Substitutions in a minibinder modelled against SecB

The target was the preprotein translocase subunit SecB from Pseudomonadota, a chaperone that keeps proteins unfolded ahead of export. All structures and binding outcomes here were computed, and none was measured in an experiment.

Target sequence: MKPSPIQLLQLTFKRVHVEIDPEHAPAEPPNPMTTVFVFDGVSITTEIGLAELDMAHERGPMYLVSLQLLIDNQPLASEPDRKFSPYRIDIEAAAIILLPKGAENLGSPHDLVSVNGAALLWSAIREQLLTLTSRMPAGPVMLPTVHFHDLKQSTLDPLENPAPQTEAQAKKSARAKATGKKVAPH

Starting binder, 63 residues: NPSSRILEIPIRIEWRIDREDGRIDITVTVTVRFRDGSSITVTVTVRIRNGDVDITISITIDR

Structure prediction before any mutation:
Amino acid sequence: MKPSPIQLLQLTFKRVHVEIDPEHAPAEPPNPMTTVFVFDGVSITTEIGLAELDMAHERGPMYLVSLQLLIDNQPLASEPDRKFSPYRIDIEAAAIILLPKGAENLGSPHDLVSVNGAALLWSAIREQLLTLTSRMPAGPVMLPTVHFHDLKQSTLDPLENPAPQTEAQAKKSARAKATGKKVAPH
Amino acid sequence: NPSSRILEIPIRIEWRIDREDGRIDITVTVTVRFRDGSSITVTVTVRIRNGDVDITISITIDR
Repeated sequence: MKPSPIQLLQLTFKRVHVEIDPEHAPAEPPNPMTTVFVFDGVSITTEIGLAELDMAHERGPMYLVSLQLLIDNQPLASEPDRKFSPYRIDIEAAAIILLPKGAENLGSPHDLVSVNGAALLWSAIREQLLTLTSRMPAGPVMLPTVHFHDLKQSTLDPLENPAPQTEAQAKKSARAKATGKKVAPH
Repeated sequence: NPSSRILEIPIRIEWRIDREDGRIDITVTVTVRFRDGSSITVTVTVRIRNGDVDITISITIDR
């Protein structure tokens, strides 16, 4: 077992807003023992912020990472088949992260902090949301698992041109030949 | 400090996964904002439809 390259010093919730959307909540309360809403077809907006707090700290540079989850259920004419959440959700969390001296050998400091920090914040928001909605009338919801580490490792390097990944079934697309490569689904 | 010119790096991800329709839409927008007010924005859009993958990348520099 290896320790994480980052150290979480503080995690706070700046805003936790979860309310039933009466236009999209189920007509009858779901059975929370058997039913969990999983956001299939729902548009989700997240925003990650990274700021430097104390780059000369004795233990190593310190960063602030923030994550906002927004599901506002706004319809969009260009996506008429958009599905909706039983709740409107606006949650923002922030973490103070230390990058211990020597951890820069594992990768770029900004990438290490943003990827690992976002993963920590997403997990915290998911558990907070599940806990809150488990006692709310429209029933529990579960945010999807997000693999920030896998996303960086597999394909998302817009400044490099990674080779196409070999997949069991992947039809080559000729669209957007700038630096685009196939992103492996799940 | 080598990164003292950067003010912040907001990353916006708008995404929708619809397994019943076989659709995945992801848009990632990374903005590097500098202390002098300038910025560089990179937007990557991934659309998956029935196994076909379409990726679009755009870069905007704002002085």

The binder's first strand lay alongside a strand of the target. Binder Ile11, Ile13, Trp15 and Ile17 made backbone hydrogen bonds with target Ile48, Thr46, Ile44 and Gly41, respectively. The Trp15 side chain rested against target Ile44, Trp122, Pro144 and Val146. Near the end of the strand, salt bridges joined binder Arg16 to target Glu79, binder Asp18 and Glu20 to target Lys83, and binder Arg23 to target Asp81.

Trial 1 changed the binder's Ser3 to Tyr, Asp54 to Asn and Ile57 to Thr, which seemed not to matter for predicted binding. Position 3, in a loop, had no lasting contact before or after. On the fourth strand, neutral Asn54 gave up a salt bridge with target Arg175, and Thr57 lost a glancing contact with target Thr179. The pose shifted, but these contacts appeared dispensable. The starting design remained the running best.

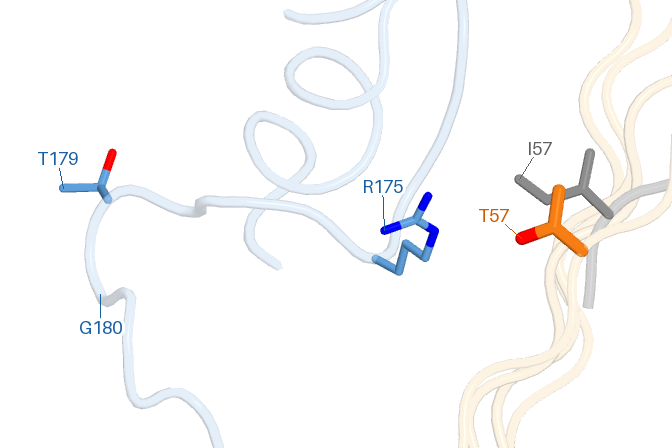
Ile57 to Thr with target Arg175, Thr179 and Gly180, showing the old side chain in gray, the new one in orange and the target's residues in blue. Only one of the repeated predictions is pictured each time, with dashes for its possible hydrogen bonds; the discussion ignores those that don't recur across predictions.

Trial 2 changed Ile13 to Phe, Ile17 to Ser, Ile48 to Phe and Val53 to Ile, and the model expected binding to fall. The binder could no longer be placed with confidence. Ile13 and Ile17 had been paired with the target's backbone, whereas binder positions 48 and 53 had made no steady contact. A bulky ring at 13 or a weaker strand former at 17 might have disturbed the pairing, but neither was tried alone. The set was dropped.

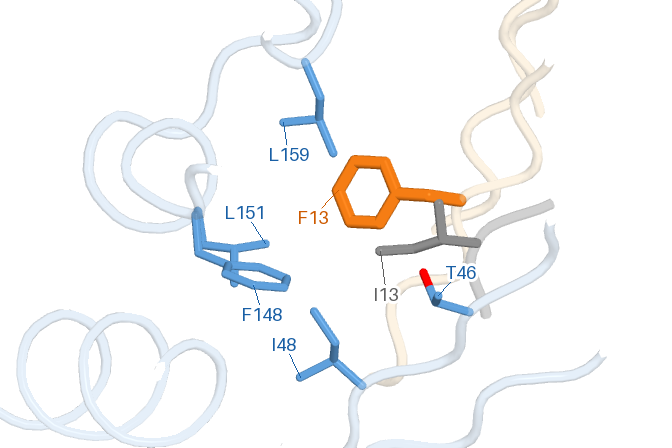
Ile13 to Phe, with target Thr46, Ile48, Phe148 and Leu151.

Trial 3 changed Ile9 to Thr, Arg16 to Gln, Val44 to His and Asp52 to His. The binder was expected to bind less tightly, and its placement was again uncertain. Arg16 had lain against target Gly41, Val42 and Arg82 while bridging to Glu79, and uncharged Gln cannot form a salt bridge. That was one plausible cause. Binder Ile9 had only brushed target Ile48 and Leu50, and the other two positions had no regular partner. None of these was kept.

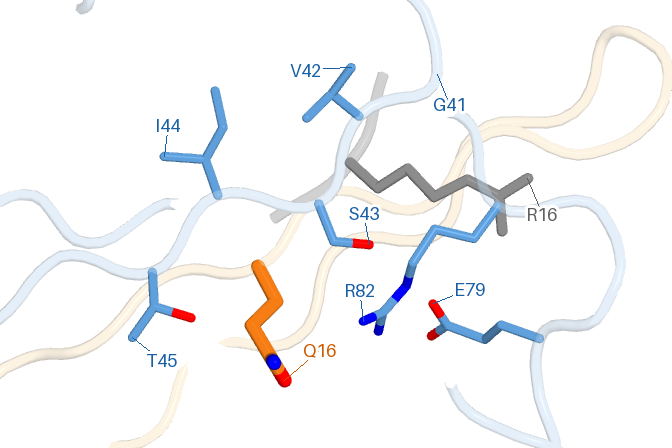
Arg16 to Gln, laid onto the earlier design's pose, with target Gly41, Val42, Glu79 and Arg82.

Trial 4 changed Ile13 to Glu alone, and the prediction was that the binder might well bind less avidly. Ile13 had hydrogen-bonded to target Thr46 in the middle of the paired strand, while the variant had no reliable pose. Glu has the same backbone groups, so the likely cost was replacing a hydrophobic, strand-favoring side chain with a charged one. Ile13 stayed.

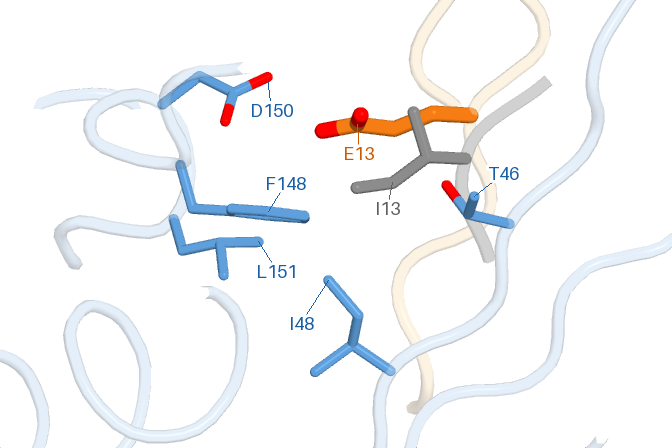
Ile13 to Glu, with target Thr46, Ile48, Phe148, Asp150 and Leu151.

Trial 5 changed Ile13 to Val, Glu14 to Asp and Asp54 to Glu, with no apparent effect on predicted binding. The old residues had contacted target Thr46, Thr45 and Arg175, respectively. Each substitution kept the side chain's chemical character, which may explain the tolerance. The pose was uncertain, however, so survival of those contacts could not be confirmed. The running best was unchanged.

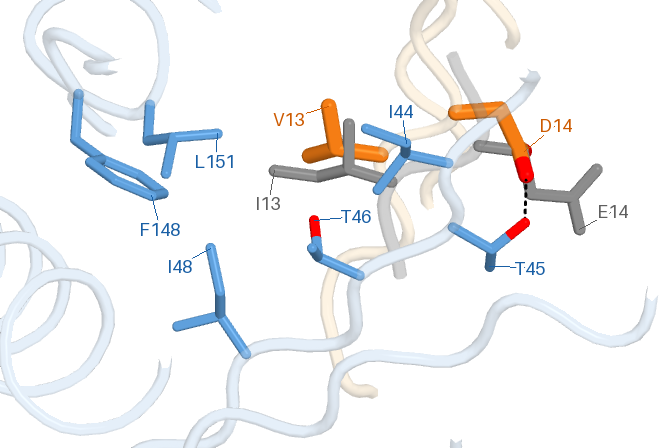
Ile13 to Val and Glu14 to Asp, with target Thr45, Thr46, Ile48 and Phe148.

Trial 6 changed Pro10 to Leu, and the model expected binding to rise sharply. Pro10 had only grazed target Glu47, Ile48 and Gly49, and Leu10 likewise just grazed the latter two. The gain probably came from the backbone, since proline lacks an amide hydrogen and fits poorly within a sheet. As the pose shifted, neighboring binder Ile9 settled against target Leu50 and His110, though binder Arg19 lost its packing against target Asp40. This became the running best.

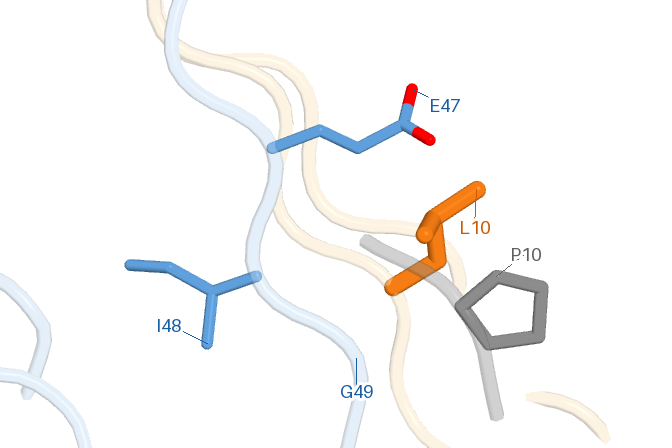
Pro10 to Leu, with target Glu47, Ile48 and Gly49.

Trial 7 changed Trp15 to Tyr, and the binder was expected to bind less tightly. Tyr15 kept the backbone bond and packing with target Ile44 but no longer reached Trp122, Pro144 or Val146. In this design the smaller, more polar ring apparently covered that hydrophobic patch less well. A new hydrogen bond from binder Glu14 to target Ser43 did not make up the difference, and Trp15 was retained.

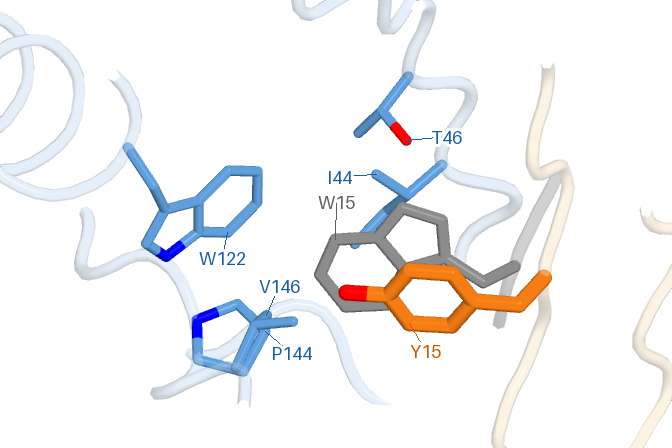
Trp15 to Tyr, with target Ile44, Trp122, Pro144 and Val146.

Trial 8 changed Arg5 to Leu, Ile6 to Thr and Ile17 to Phe, and the modelled binder looked likely to bind less avidly. In the loop before the first strand, Leu5 lost the salt bridge that Arg5 had made with target Glu52. Thr6 still leaned on target His110, and Phe17 kept the backbone bond to target Gly41. The lost charge pair was the clearest suspect, though it was not isolated. The set was discarded.

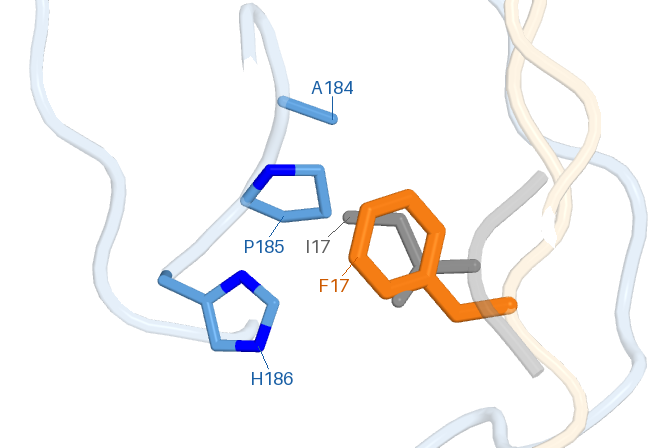
Ile17 to Phe, with target Ala184, Pro185 and His186.

Trial 9 changed Arg23 to Lys, Thr60 to Glu and Asp62 to Arg, which seemed to help predicted binding. On the second strand, Lys23 preserved the salt bridge with target Asp81. On the fourth, Glu60 gained only a light touch on target Ala184, and position 62 still had no steady partner. The pose shifted, but the contacts did not explain the gain. All three substitutions entered the running best.

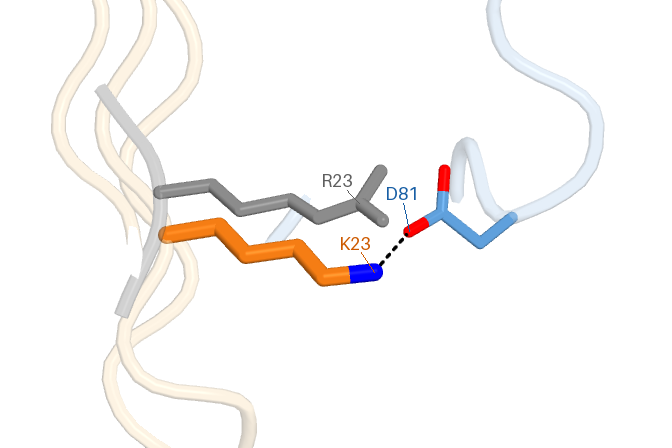
Arg23 to Lys, with target Asp81.

Trial 10 changed Trp15 to Gln, and the model expected binding to fall steeply. Gln15 kept the backbone bond to target Ile44 but lost all the ring's packing, and binder Ile9 came away from target Leu50. Binder Arg12 gained contact with target Glu47, and binder Arg16 bonded to the backbone of target Gly41 and Asp81, without rescuing the design. This version of the binder seemed to depend on the large ring, and the substitution was dropped.

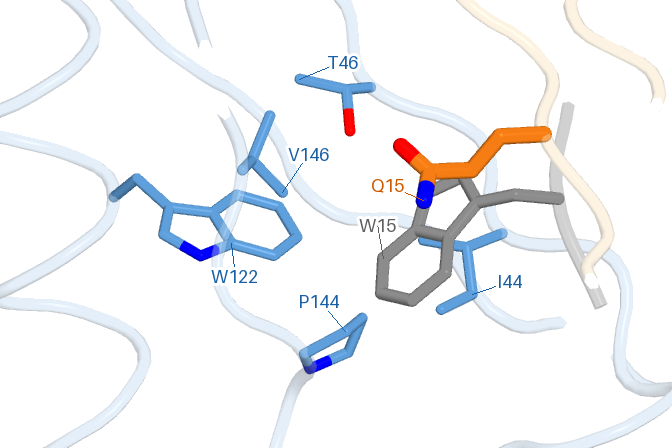
Trp15 to Gln, with target Ile44, Trp122, Pro144 and Val146.

Trial 11 changed Ile6 to Leu, Lys23 to Asp, Asp54 to Glu and Glu60 to Thr. The binder was expected to bind far less tightly, and no dependable pose emerged. Lys23 had paired with target Asp81, so an acid there would probably have turned attraction into repulsion. The other positions had made faint contacts at most, but their share of the loss was unknown. The running best stood.

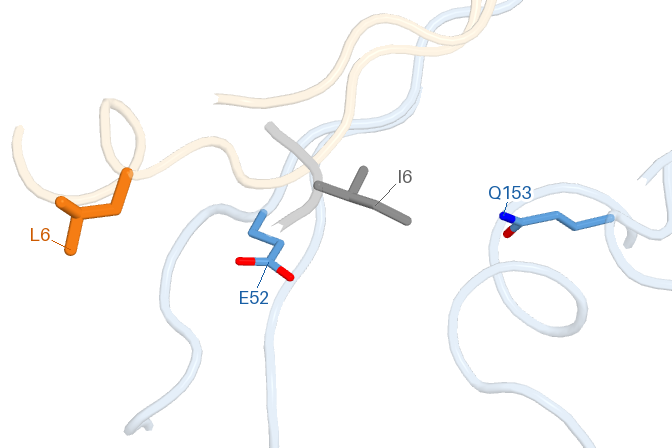
Ile6 to Leu, laid onto the earlier design's pose, with target Glu52 and Gln153.

Trial 12 changed Trp15 to Phe, Ile17 to Phe, Asp54 to Glu and Glu60 to Arg, and by the prediction the binder might well bind less avidly. Phe15 held on to target Ile44, Trp122 and Pro144 but fell short of Val146. Phe17 kept its backbone bond, while Glu54 and Arg60 had no stable contacts. Reduced coverage of the hydrophobic patch may have contributed, although Phe17 had also been in the weaker design of trial 8. Nothing was carried forward.

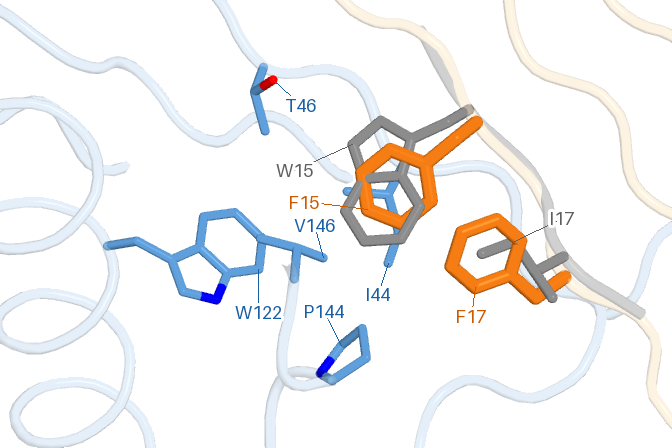
Trp15 to Phe and Ile17 to Phe, with target Ile44, Trp122, Pro144 and Val146.

Trial 13 changed Leu10 to Arg, Trp15 to Gln, Asp21 to Asn and Arg35 to Tyr, which seemed to help binding in the model. Leu10 had rested on target Glu47, and Arg10 added a salt bridge to it and packing against Gly49. In a loop, Tyr35 hydrogen-bonded to and lay against target Glu52, where Arg35 had made no steady contact. Asn21 removed a negative charge near target Asp81, at the cost of a salt bridge with Lys83. The strand pairing also lengthened, with binder Leu7 bonding to the backbone of target Glu52.

Gln15 again lost the hydrophobic packing. Since it had been so costly alone, the other substitutions presumably offset the loss or changed the pose enough to lessen it, though none could be credited individually. All four joined the running best.

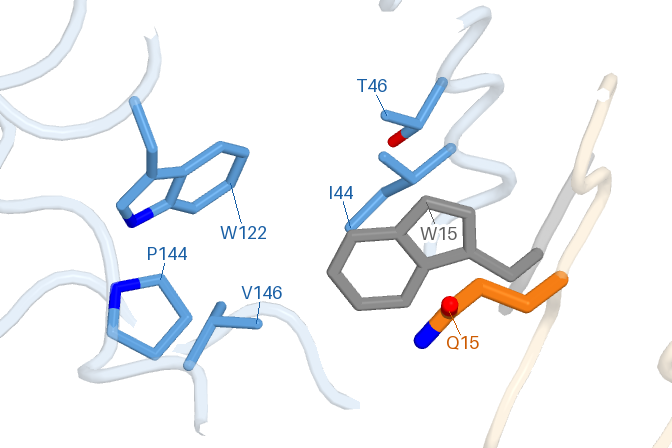
Trp15 to Gln, with target Ile44, Thr46, Trp122, Pro144 and Val146.

Trial 14 changed Ile11 to Pro, Glu14 to Arg and Val28 to Arg, and the model expected a large fall in binding. Pro11 kept a backbone bond to target Ile48 and gained packing against Ile48, Leu151 and Leu156. Arg14 left target Thr45 for Gln74 and Leu76. Arg28, on the second strand, traded packing on target Thr155 for bonds to the backbone of Asp150 and Thr155. Despite these new contacts, the pairing of binder Leu7 with target Glu52 was lost. Proline may have distorted the strand, in keeping with trial 6, but it was not tested alone. The set was rejected.

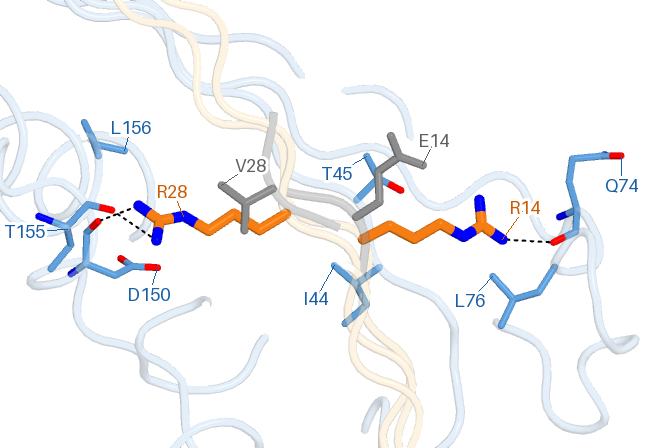
Glu14 to Arg and Val28 to Arg, with target Thr45, Gln74, Leu76, Asp150 and Thr155.

Trial 15 changed Gln15 to Phe, and the binder was expected to bind less tightly. The ring added packing only against target Ile44. Although binder Ile9 regained target His110 in the shifted pose, binder Leu7, Glu8 and Arg12 lost contacts with target Glu52, Ala51 and Glu47, respectively. Partial coverage of the patch apparently came at the expense of the longer pairing, so Gln15 stayed.

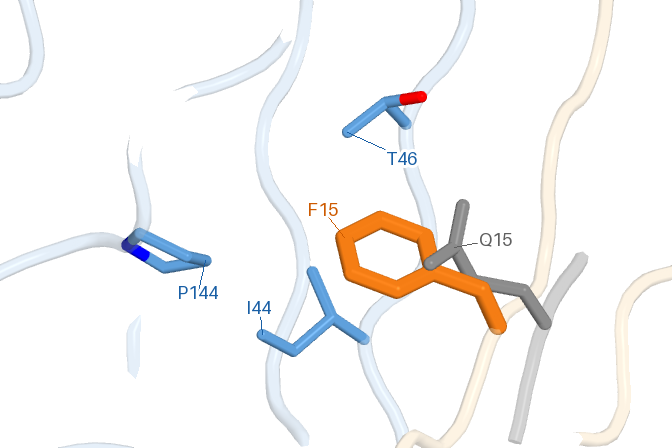
Gln15 to Phe, with target Ile44, Thr46 and Pro144.

The best design overall came from trial 13. It had a confidently modelled interface and was predicted to bind far better than the start. Its net substitutions were Pro10 to Arg, Trp15 to Gln, Asp21 to Asn, Arg23 to Lys, Arg35 to Tyr, Thr60 to Glu and Asp62 to Arg.

Final sequence: NPSSRILEIRIRIEQRIDRENGKIDITVTVTVRFYDGSSITVTVTVRIRNGDVDITISIEIRR

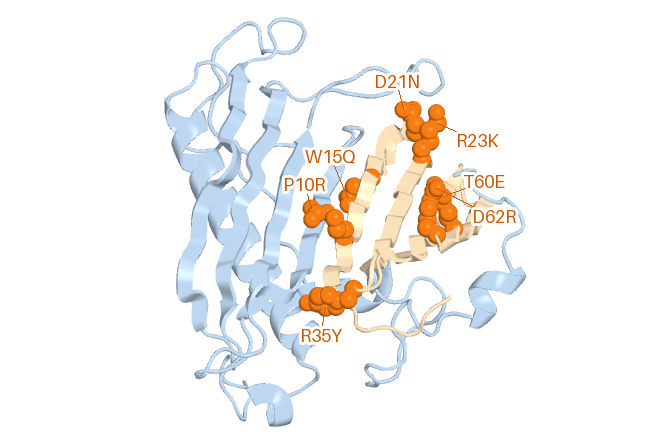
The whole final complex, with the target in pale blue, the binder in pale orange and side chains that differ from the start as orange spheres.

For this target, the predictions favored a long, regular binder strand, with positions 7, 9, 11, 13, 15 and 17 bonding to the backbone of target Glu52, Leu50, Ile48, Thr46, Ile44 and Gly41. Branched hydrophobic side chains suited positions 9, 11, 13 and 17. The favored design met the target's acids with positive residues: Arg5 at Glu52, Arg10 and Arg12 at Glu47, Arg16 at Glu79 and Asp81, Arg19 at Asp40, and Lys23 at Asp81. Binder Tyr35 also engaged target Glu52, while binder Asp18 and Glu20 faced target Lys83.

Position 15 depended on context. Trp was favored in the earlier designs, where it covered the patch around target Trp122, whereas Gln was preferred to Phe in the final design, where Trp was not retried. The predictions argued most directly against proline at 10, Glu at 13 and shrinking Trp15 on its own. Combined trials also cautioned against proline at 11, Phe at 17, an acid at 23 and losing the positive charge at 5 or 16.